# Side-chain swaps in a nanobody against an Fe2OG dioxygenase

Our target is an Fe2OG dioxygenase domain-containing protein from leotiomyceta.

Target sequence: MVRYQPGQKFDLHHDWYPTLQRLKDGRRFNRIASFFVYLEDDCAEGETYFPYIETGNLQRIPDERKFHVHEDGGIAFPPIAGNAVFWVNLLANGTGDMRVMHAGLPVVEGLKTAMNLWPRRYAR

Starting nanobody, numbered sequentially along the chain: QVQLQESGGGLVQAGGSLRLSCAASGSTSSIKFMGWYRQAPGKQREFVAISDLVQTGDAGSVKGRFTISRDNAKNTVYLQMNSLEPEDTAVYYCNVRTTSSNYWGQGTQVTVSA

Predicted structure:
């Protein structure tokens, strides 16, 4: 669980690991997907922003409550309690996808509360 | 195939600057992303900075101190590293991604002494 106060943000990153992570039992894994679940949205702004997702077709059927095209390109998901943002971290060949680089934009007012879930894919 | 040539690493005192370069050659027409990662001893390889043809981005830990730039005509990406700290000591890897493939450089050592 993570909580954001006004002025707080999370700089650009990706959730997948560049090299597989090792468990104590010797198994190796990466994060195949991510869920970012909004729990509280009594806040202004604080979107989850994906600058490298192409948005040409999305602009035709916008739902501004759920997501919007950012003015600098990419897609942003505003906090809506009970909503989740889901994305696949790994390409079919198992390498990380750069398109799911993302940032938490600054919270302007109020409080944002969310939860991360990271399903794993284990290497053979 | 894409071949990567990294340069610019070395030893520098805290507060100093270095500029890393990575030139891509070979089948470069489908390059989408160029960027930098780093790996300190005993730590995971971590994201530093990325550029596509339009936008750049960097990790929060280096924000304001490192600047990525790209010369598309030369298929070369640069990392200007200012206000270096001992914690920036790592092997720095160029990463280049095409539509179908992912290429890593051999790595260049950056050592920041107190």
């Amino acid at each position: 669980m993570v909580r954001y106060q006004p002025g707080q943000k999370f700089d650009l990153h990706h959730d997948w690991y560049p090299t597989l992570q090792r468990l104590k039992d010797g198994r190796r894994f990466n994060r195949i997907a991510s869920f970012f679940v909004y729990l509280e949205d009594d806040c202004a702004e604080g979107e989850t922003y994906f600058p490298y997702i192409e948005t040409g077709n999305l602009q035709r059927i916008p739902d501004e409550r759920k997501f919007h095209v950012h003015e600098d390109g990419g897609i942003a998901f505003p906090p809506i309690a009970g909503n989740a943002v889901f994305w696949v971290n790994l390409l079919a060949n198992g390498t990380g996808d750069m398109r799911v680089m993302h940032a938490g934009l600054p919270v302007v007012e109020g409080l944002k509360t969310a939860m991360n879930l990271w399903p794993r894919r284990y290497a053979r | 195939q894409v071949q990567l040539q990294e340069s610019g690493g070395g030893l520098v005192q805290a507060g100093g600057s270095l500029r890393l370069s990575c030139a891509a050659s070979g089948s470069t027409s489908s390059i989408k992303f160029m960027g930098w990662y780093r790996q300190a001893p005993g730590k995971q390889r971590e994201f530093v900075a990325i550029s596509d043809l339009v936008q750049t981005g960097d990790a929060g830990s280096v924000k304001g101190r490192f600047t990525i730039s790209r010369d598309n005509a030369k298929n070369t990406v640069y990392l200007q590293m200012n206000s270096l700290e001992p914690e920036d000591t790592a092997v720095y890897y160029c990463n280049v991604r095409t539509t179908s493939s992912n290429y890593w450089g051999q790595g260049t050592q950056v050592t920041v002494s107190a």

Every structure here is a computed model, and every binding outcome is predicted from such models rather than measured.

## Asp52→Leu

Compared with our baseline, the starting nanobody, the candidate carrying Asp52→Leu shows a large loss of predicted affinity. Asp52, in the binder's CDR2 loop, rests against target Tyr52. Leucine might seem a natural partner for that ring, yet the model can no longer place the binder reliably. Perhaps the aspartate's polar end helps organize the loop.

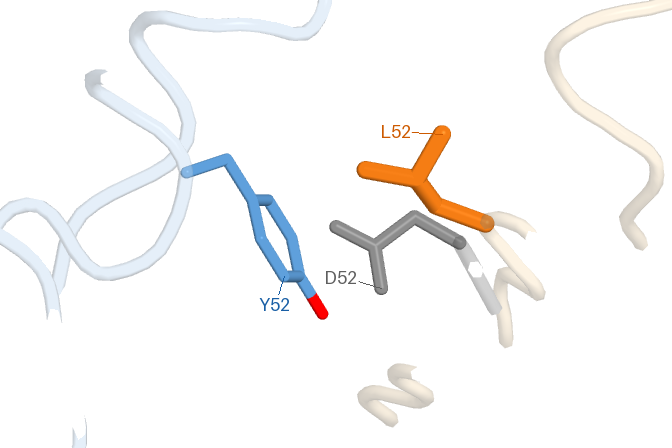
Asp52→Leu beside target Tyr52, with the old side chain in gray, the new one in orange and the target in blue. Dashes in these pictures mark polar contacts in a single prediction; only those that persist from model to model count as bonds in the text.

## Gly57→Asp and Asp58→Arg

If the binder takes on Gly57→Asp and Asp58→Arg, we expect its engagement with the target to be impaired. Both original CDR2 residues graze target Leu12, and the glycine also brushes target Tyr52. The candidate has no dependable binding geometry, and we cannot tell which swap is responsible, so we keep neither.

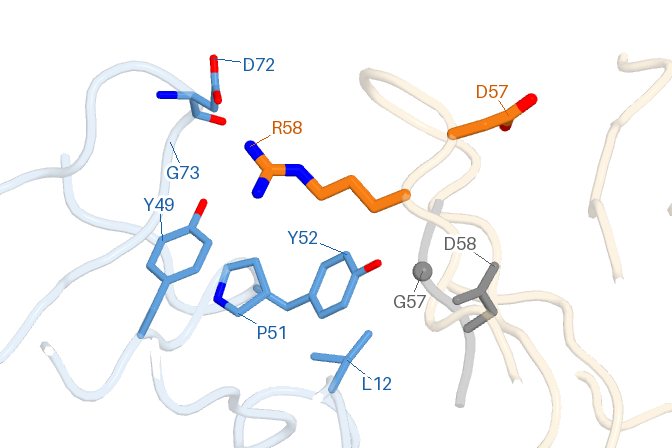
Gly57→Asp and Asp58→Arg laid onto the baseline pose, near target Leu12, Pro51 and Tyr52.

## Gln55→Phe

With Gln55→Phe, predicted affinity falls sharply. Gln55, in CDR2, hydrogen-bonds to the backbone of target Pro51 and Asp72. A phenyl ring cannot make those bonds, and no convincing complex emerges. This suggests that the site wants a hydrogen-bond donor.

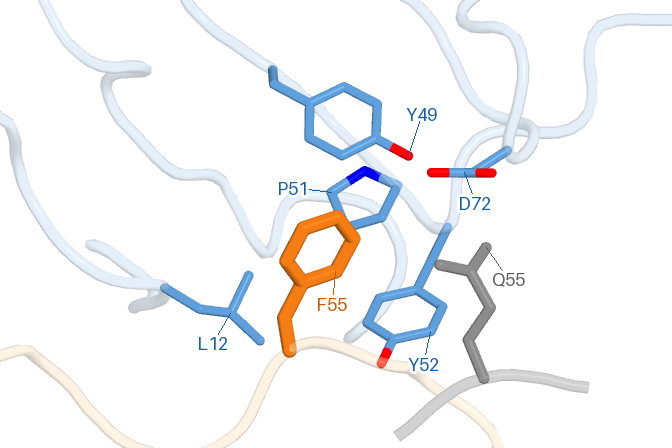
Gln55→Phe laid onto the baseline pose, near target Pro51, Tyr52 and Asp72.

## Ile50→Val and Arg97→Trp

The candidate with Ile50→Val and Arg97→Trp is predicted to gain a great deal of affinity. In CDR2, the smaller valine keeps isoleucine's contacts with target Tyr52 and Met98. In CDR3, tryptophan gives up arginine's contact with target Trp16, but still lies against Met98 and bonds to the backbone of Gly96. Elsewhere, binder Asn102 now meets target Thr95, and binder Trp104 meets target Pro18.

A rigid indole may seat the loop better than a flexible arginine, though we cannot divide the credit between the swaps. Both go into the new baseline.

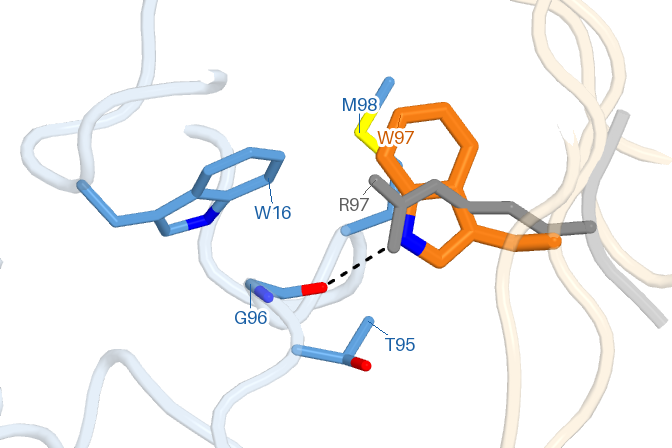
Arg97→Trp among target Trp16, Thr95, Gly96 and Met98.

## Phe33→Leu

Under Phe33→Leu, the modelled interaction is strongly disfavoured. In the baseline, this CDR1 ring spans target Tyr52, Met98 and Arg99. Leucine reaches only Met98, and binder Gln55 also loses its bond to the backbone of target Asp72. The smaller side chain apparently cannot cover the same surface.

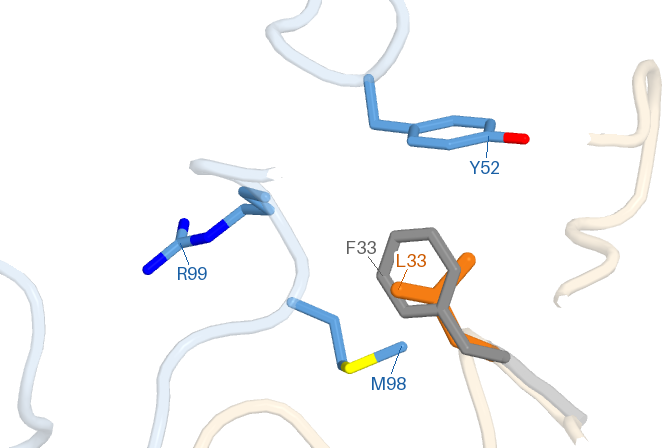
Phe33→Leu with target Tyr52, Met98 and Arg99.

## Asp52→Ile and Ala59→Leu

The form with Asp52→Ile and Ala59→Leu is predicted to grip the target far less tightly. In the baseline's CDR2, Asp52 leans on target Tyr52, while Ala59 only skims target Leu12. With these hydrophobic replacements, the binder's placement becomes uncertain. That echoes Asp52→Leu, although the added bulk at position 59 may contribute.

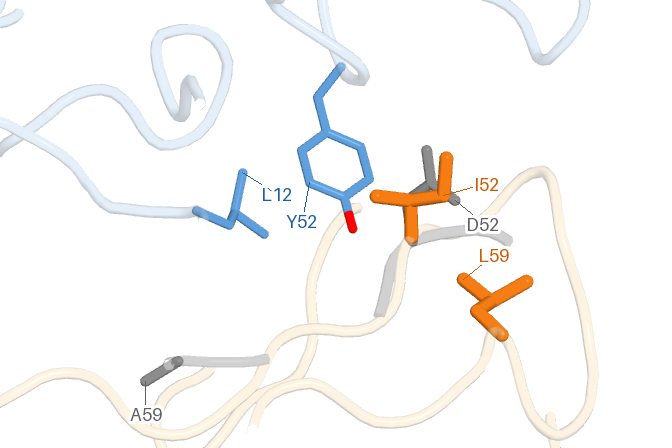
Asp52→Ile and Ala59→Leu laid onto the baseline pose, with target Leu12 and Tyr52.

## Ala59→Ser

Relative to the baseline, the binder carrying Ala59→Ser shows a loss of computed affinity. Serine keeps alanine's glancing contact with target Leu12 and also brushes target Tyr52. However, binder Phe47 comes away from Leu12, and binder Gln55 loses its bond to the backbone of target Asp72. The added hydroxyl may be disturbing how its neighbours sit.

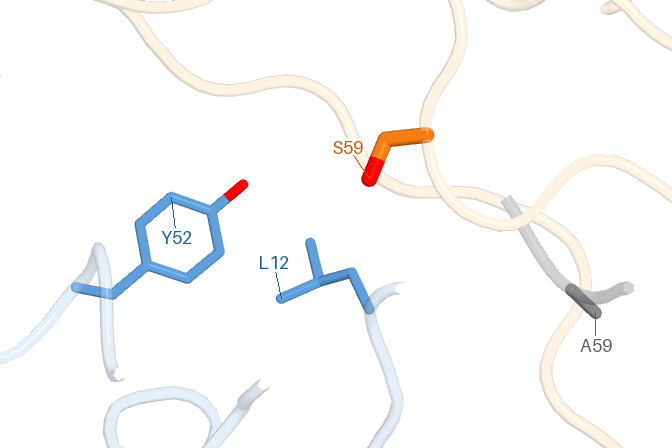
Ala59→Ser near target Leu12 and Tyr52, with the old binder laid onto the new pose.

## Phe33→Ile

If the binder takes on Phe33→Ile, its engagement is predicted to weaken. Isoleucine holds on to target Tyr52 and Met98 but misses Arg99. Binder Asn102 gains a hydrogen bond to the backbone of target Gly96, which evidently does not compensate. Retaining Tyr52 may be why the penalty is milder than with leucine.

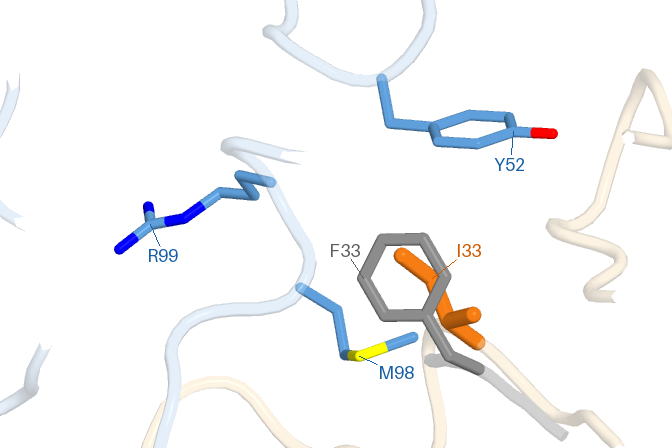
Phe33→Ile with target Tyr52, Met98 and Arg99.

## Ser101→Asp

With Ser101→Asp, predicted affinity rises. This CDR3 serine has no lasting contact with the target, whereas aspartate hydrogen-bonds to target Thr95. Its neighbour, binder Asn102, also gains a bond to the backbone of target Gly96. A carboxylate is a good acceptor and reaches farther than serine's hydroxyl, so it plausibly fastens this stretch of the loop. We carry Asp101 forward.

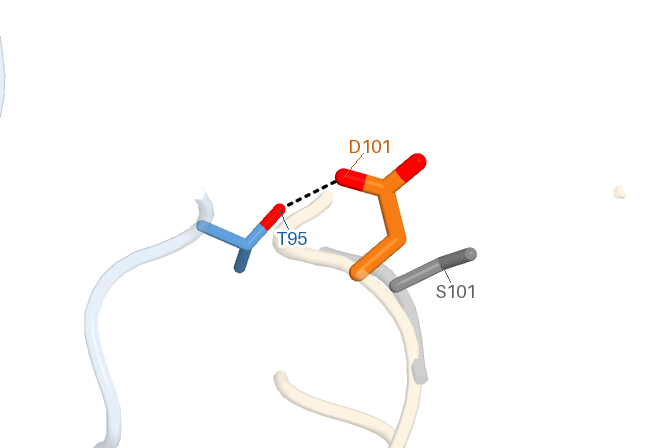
Ser101→Asp beside target Thr95.

## Asn102→Tyr

The Asn102→Tyr candidate is expected to lose a great deal of affinity. Tyrosine still lies against target Thr95, but the hydrogen bond from this CDR3 position to the backbone of target Gly96 disappears. A compact amide probably fits beside that backbone better than a bulky ring does.

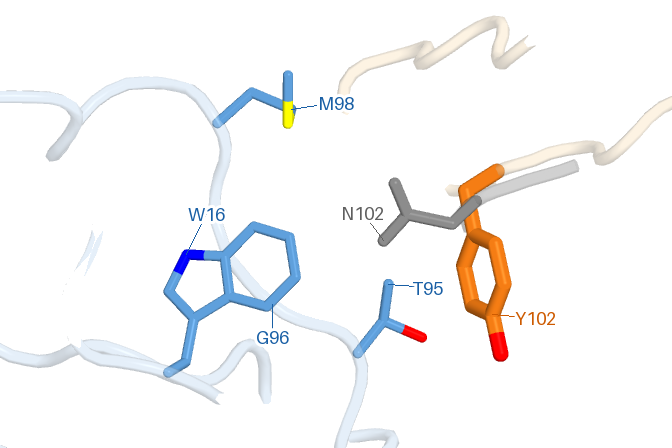
Asn102→Tyr among target Trp16, Thr95, Gly96 and Met98.

## Asp52→Met

Under Asp52→Met, interaction with the target is predicted to be disfavoured. Methionine rests against target Tyr52 just as aspartate does, so the contacts don't explain the loss. Still, every candidate with a hydrophobic replacement here fares worse, which hints that aspartate's charge or small size matters.

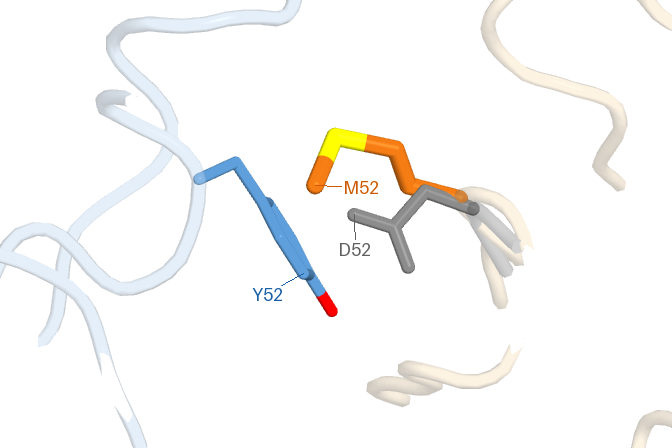
Asp52→Met beside target Tyr52.

## Thr56→Asp and Trp97→Asp

The form with Thr56→Asp and Trp97→Asp has a much looser predicted grip. Thr56, in CDR2, hardly reaches target Tyr52. Binder Trp97, by contrast, lies across target Asp97, Met98 and Arg99 and bonds to the Gly96 backbone. The candidate yields no trustworthy arrangement of the complex. Removing the indole and putting a negative charge near target Asp97 could both hurt, but the swap at 56 may share the blame.

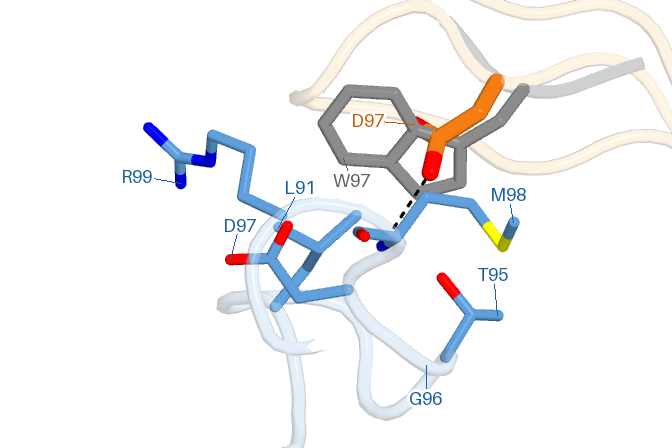
Trp97→Asp near target Gly96, Asp97, Met98 and Arg99.

## Phe33→Met

Against the baseline, the binder carrying Phe33→Met shows a large drop in modelled affinity. Methionine keeps target Tyr52 and Met98 but, like leucine and isoleucine, loses Arg99. The effects reach CDR3: binder Trp97 loses its bond to target Gly96 and its contact with target Asp97, and binder Asn102 leaves target Thr95. We can infer that the phenyl ring may also brace the neighbouring loop.

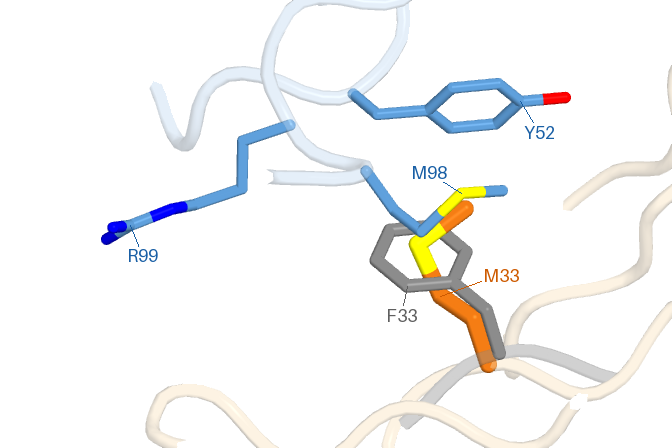
Phe33→Met with target Tyr52, Met98 and Arg99.

## Asp58→Leu

If the binder takes on Asp58→Leu, we expect its engagement to be severely impaired. Asp58 makes only a marginal contact with target Leu12, yet with leucine the model finds no reliable way to seat the binder. So faint a contact cannot explain this; the aspartate may instead support the shape of CDR2.

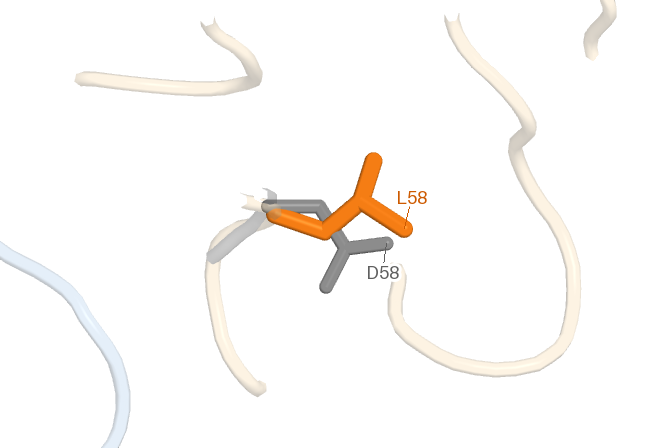
Asp58→Leu laid onto the baseline pose, with no target residue close enough to be drawn.

## Gln55→Lys

With Gln55→Lys, computed affinity goes up. Lysine preserves the hydrogen bonds to the backbone of target Pro51 and Asp72, and adds a contact with target Tyr52. Its ammonium group can donate to backbone carbonyls while its carbon chain lies along a ring. Phenylalanine offers no such donor, which may explain their opposite outcomes. Lys55 joins the baseline.

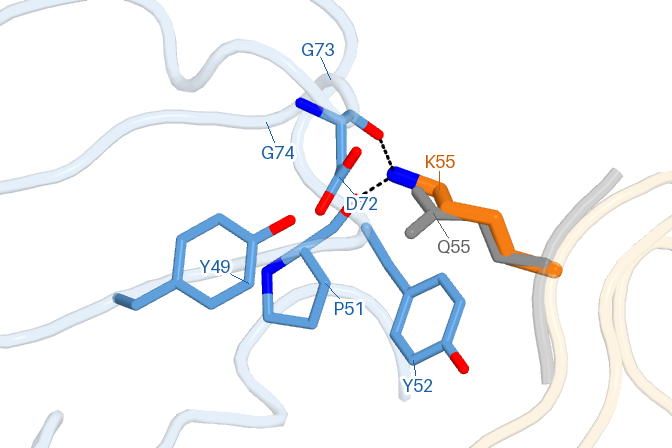
Gln55→Lys near target Pro51, Tyr52 and Asp72.

## Gly57→Leu

The Gly57→Leu candidate is predicted to lose affinity. In the baseline, the Gly57 backbone hydrogen-bonds to target Tyr52. Leucine trades that bond for packing against target Leu12, Pro51 and Tyr52. The backbones of binder Asp52 and Lys55 now bond to that tyrosine, and binder Tyr37 gains contact with target Met98.

In CDR3, however, Asp101 and Asn102 both let go of target Thr95. Extra bulk under one loop may tilt the other away, so new contacts need not add up to a better design. We keep glycine.

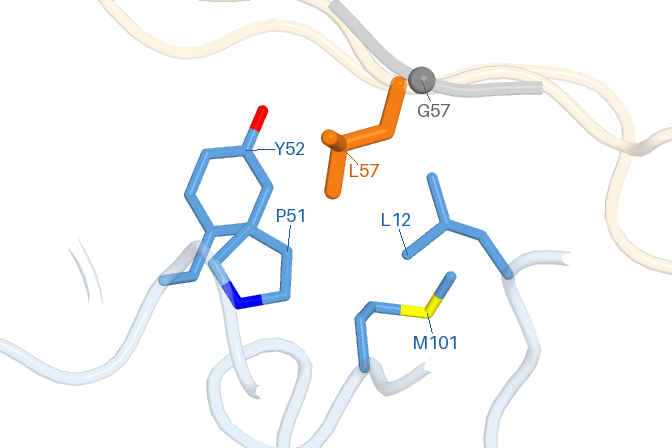
Gly57→Leu among target Leu12, Pro51, Tyr52 and Met101.

## The resulting design

The best design combines Ile50→Val, Gln55→Lys, Arg97→Trp and Ser101→Asp. It is predicted to bind far better than the starting nanobody, and its interface is modelled with confidence.

Final sequence: QVQLQESGGGLVQAGGSLRLSCAASGSTSSIKFMGWYRQAPGKQREFVAVSDLVKTGDAGSVKGRFTISRDNAKNTVYLQMNSLEPEDTAVYYCNVWTTSDNYWGQGTQVTVSA

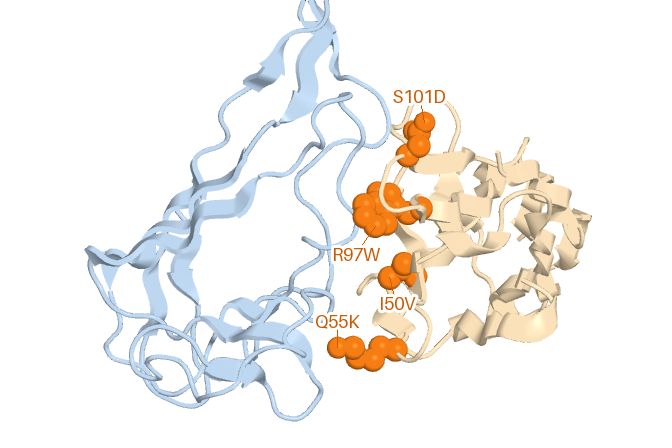
The whole final complex, with the target in pale blue, the binder in pale orange and the side chains that differ from the start as orange spheres.

## What this target wants from a binder

The predictions favour broad aromatic side chains around target Met98. Binder Phe33 bridges target Tyr52, Met98 and Arg99, and none of the aliphatic replacements tried matches it. Binder Trp97 covers target Asp97 through Arg99 and bonds to the Gly96 backbone. Its benefit is seen together with Val50, a small hydrophobic residue against target Tyr52 and Met98.

Around that centre, they favour well-placed polar groups on the binder: a long donor, lysine, at 55 for the backbone of target Pro51 and Asp72, and aspartate at 101 with a compact asparagine at 102 for target Thr95. The framework contributes too, although no swap tests it. Binder Tyr37, Arg45 and Trp104 gather around target Pro18, Tyr37 and Gln44 bond to target His14 and Gln21 respectively, and Phe47 covers target Leu12 and Met101.

The models argue against hydrophobic replacements for binder Asp52 and Asp58, phenylalanine at 55, tyrosine at 102, and enlarging Gly57 or Ala59. They favour a binder that keeps CDR2 seated on target Tyr52 while CDR3 holds on to target Thr95 and Gly96.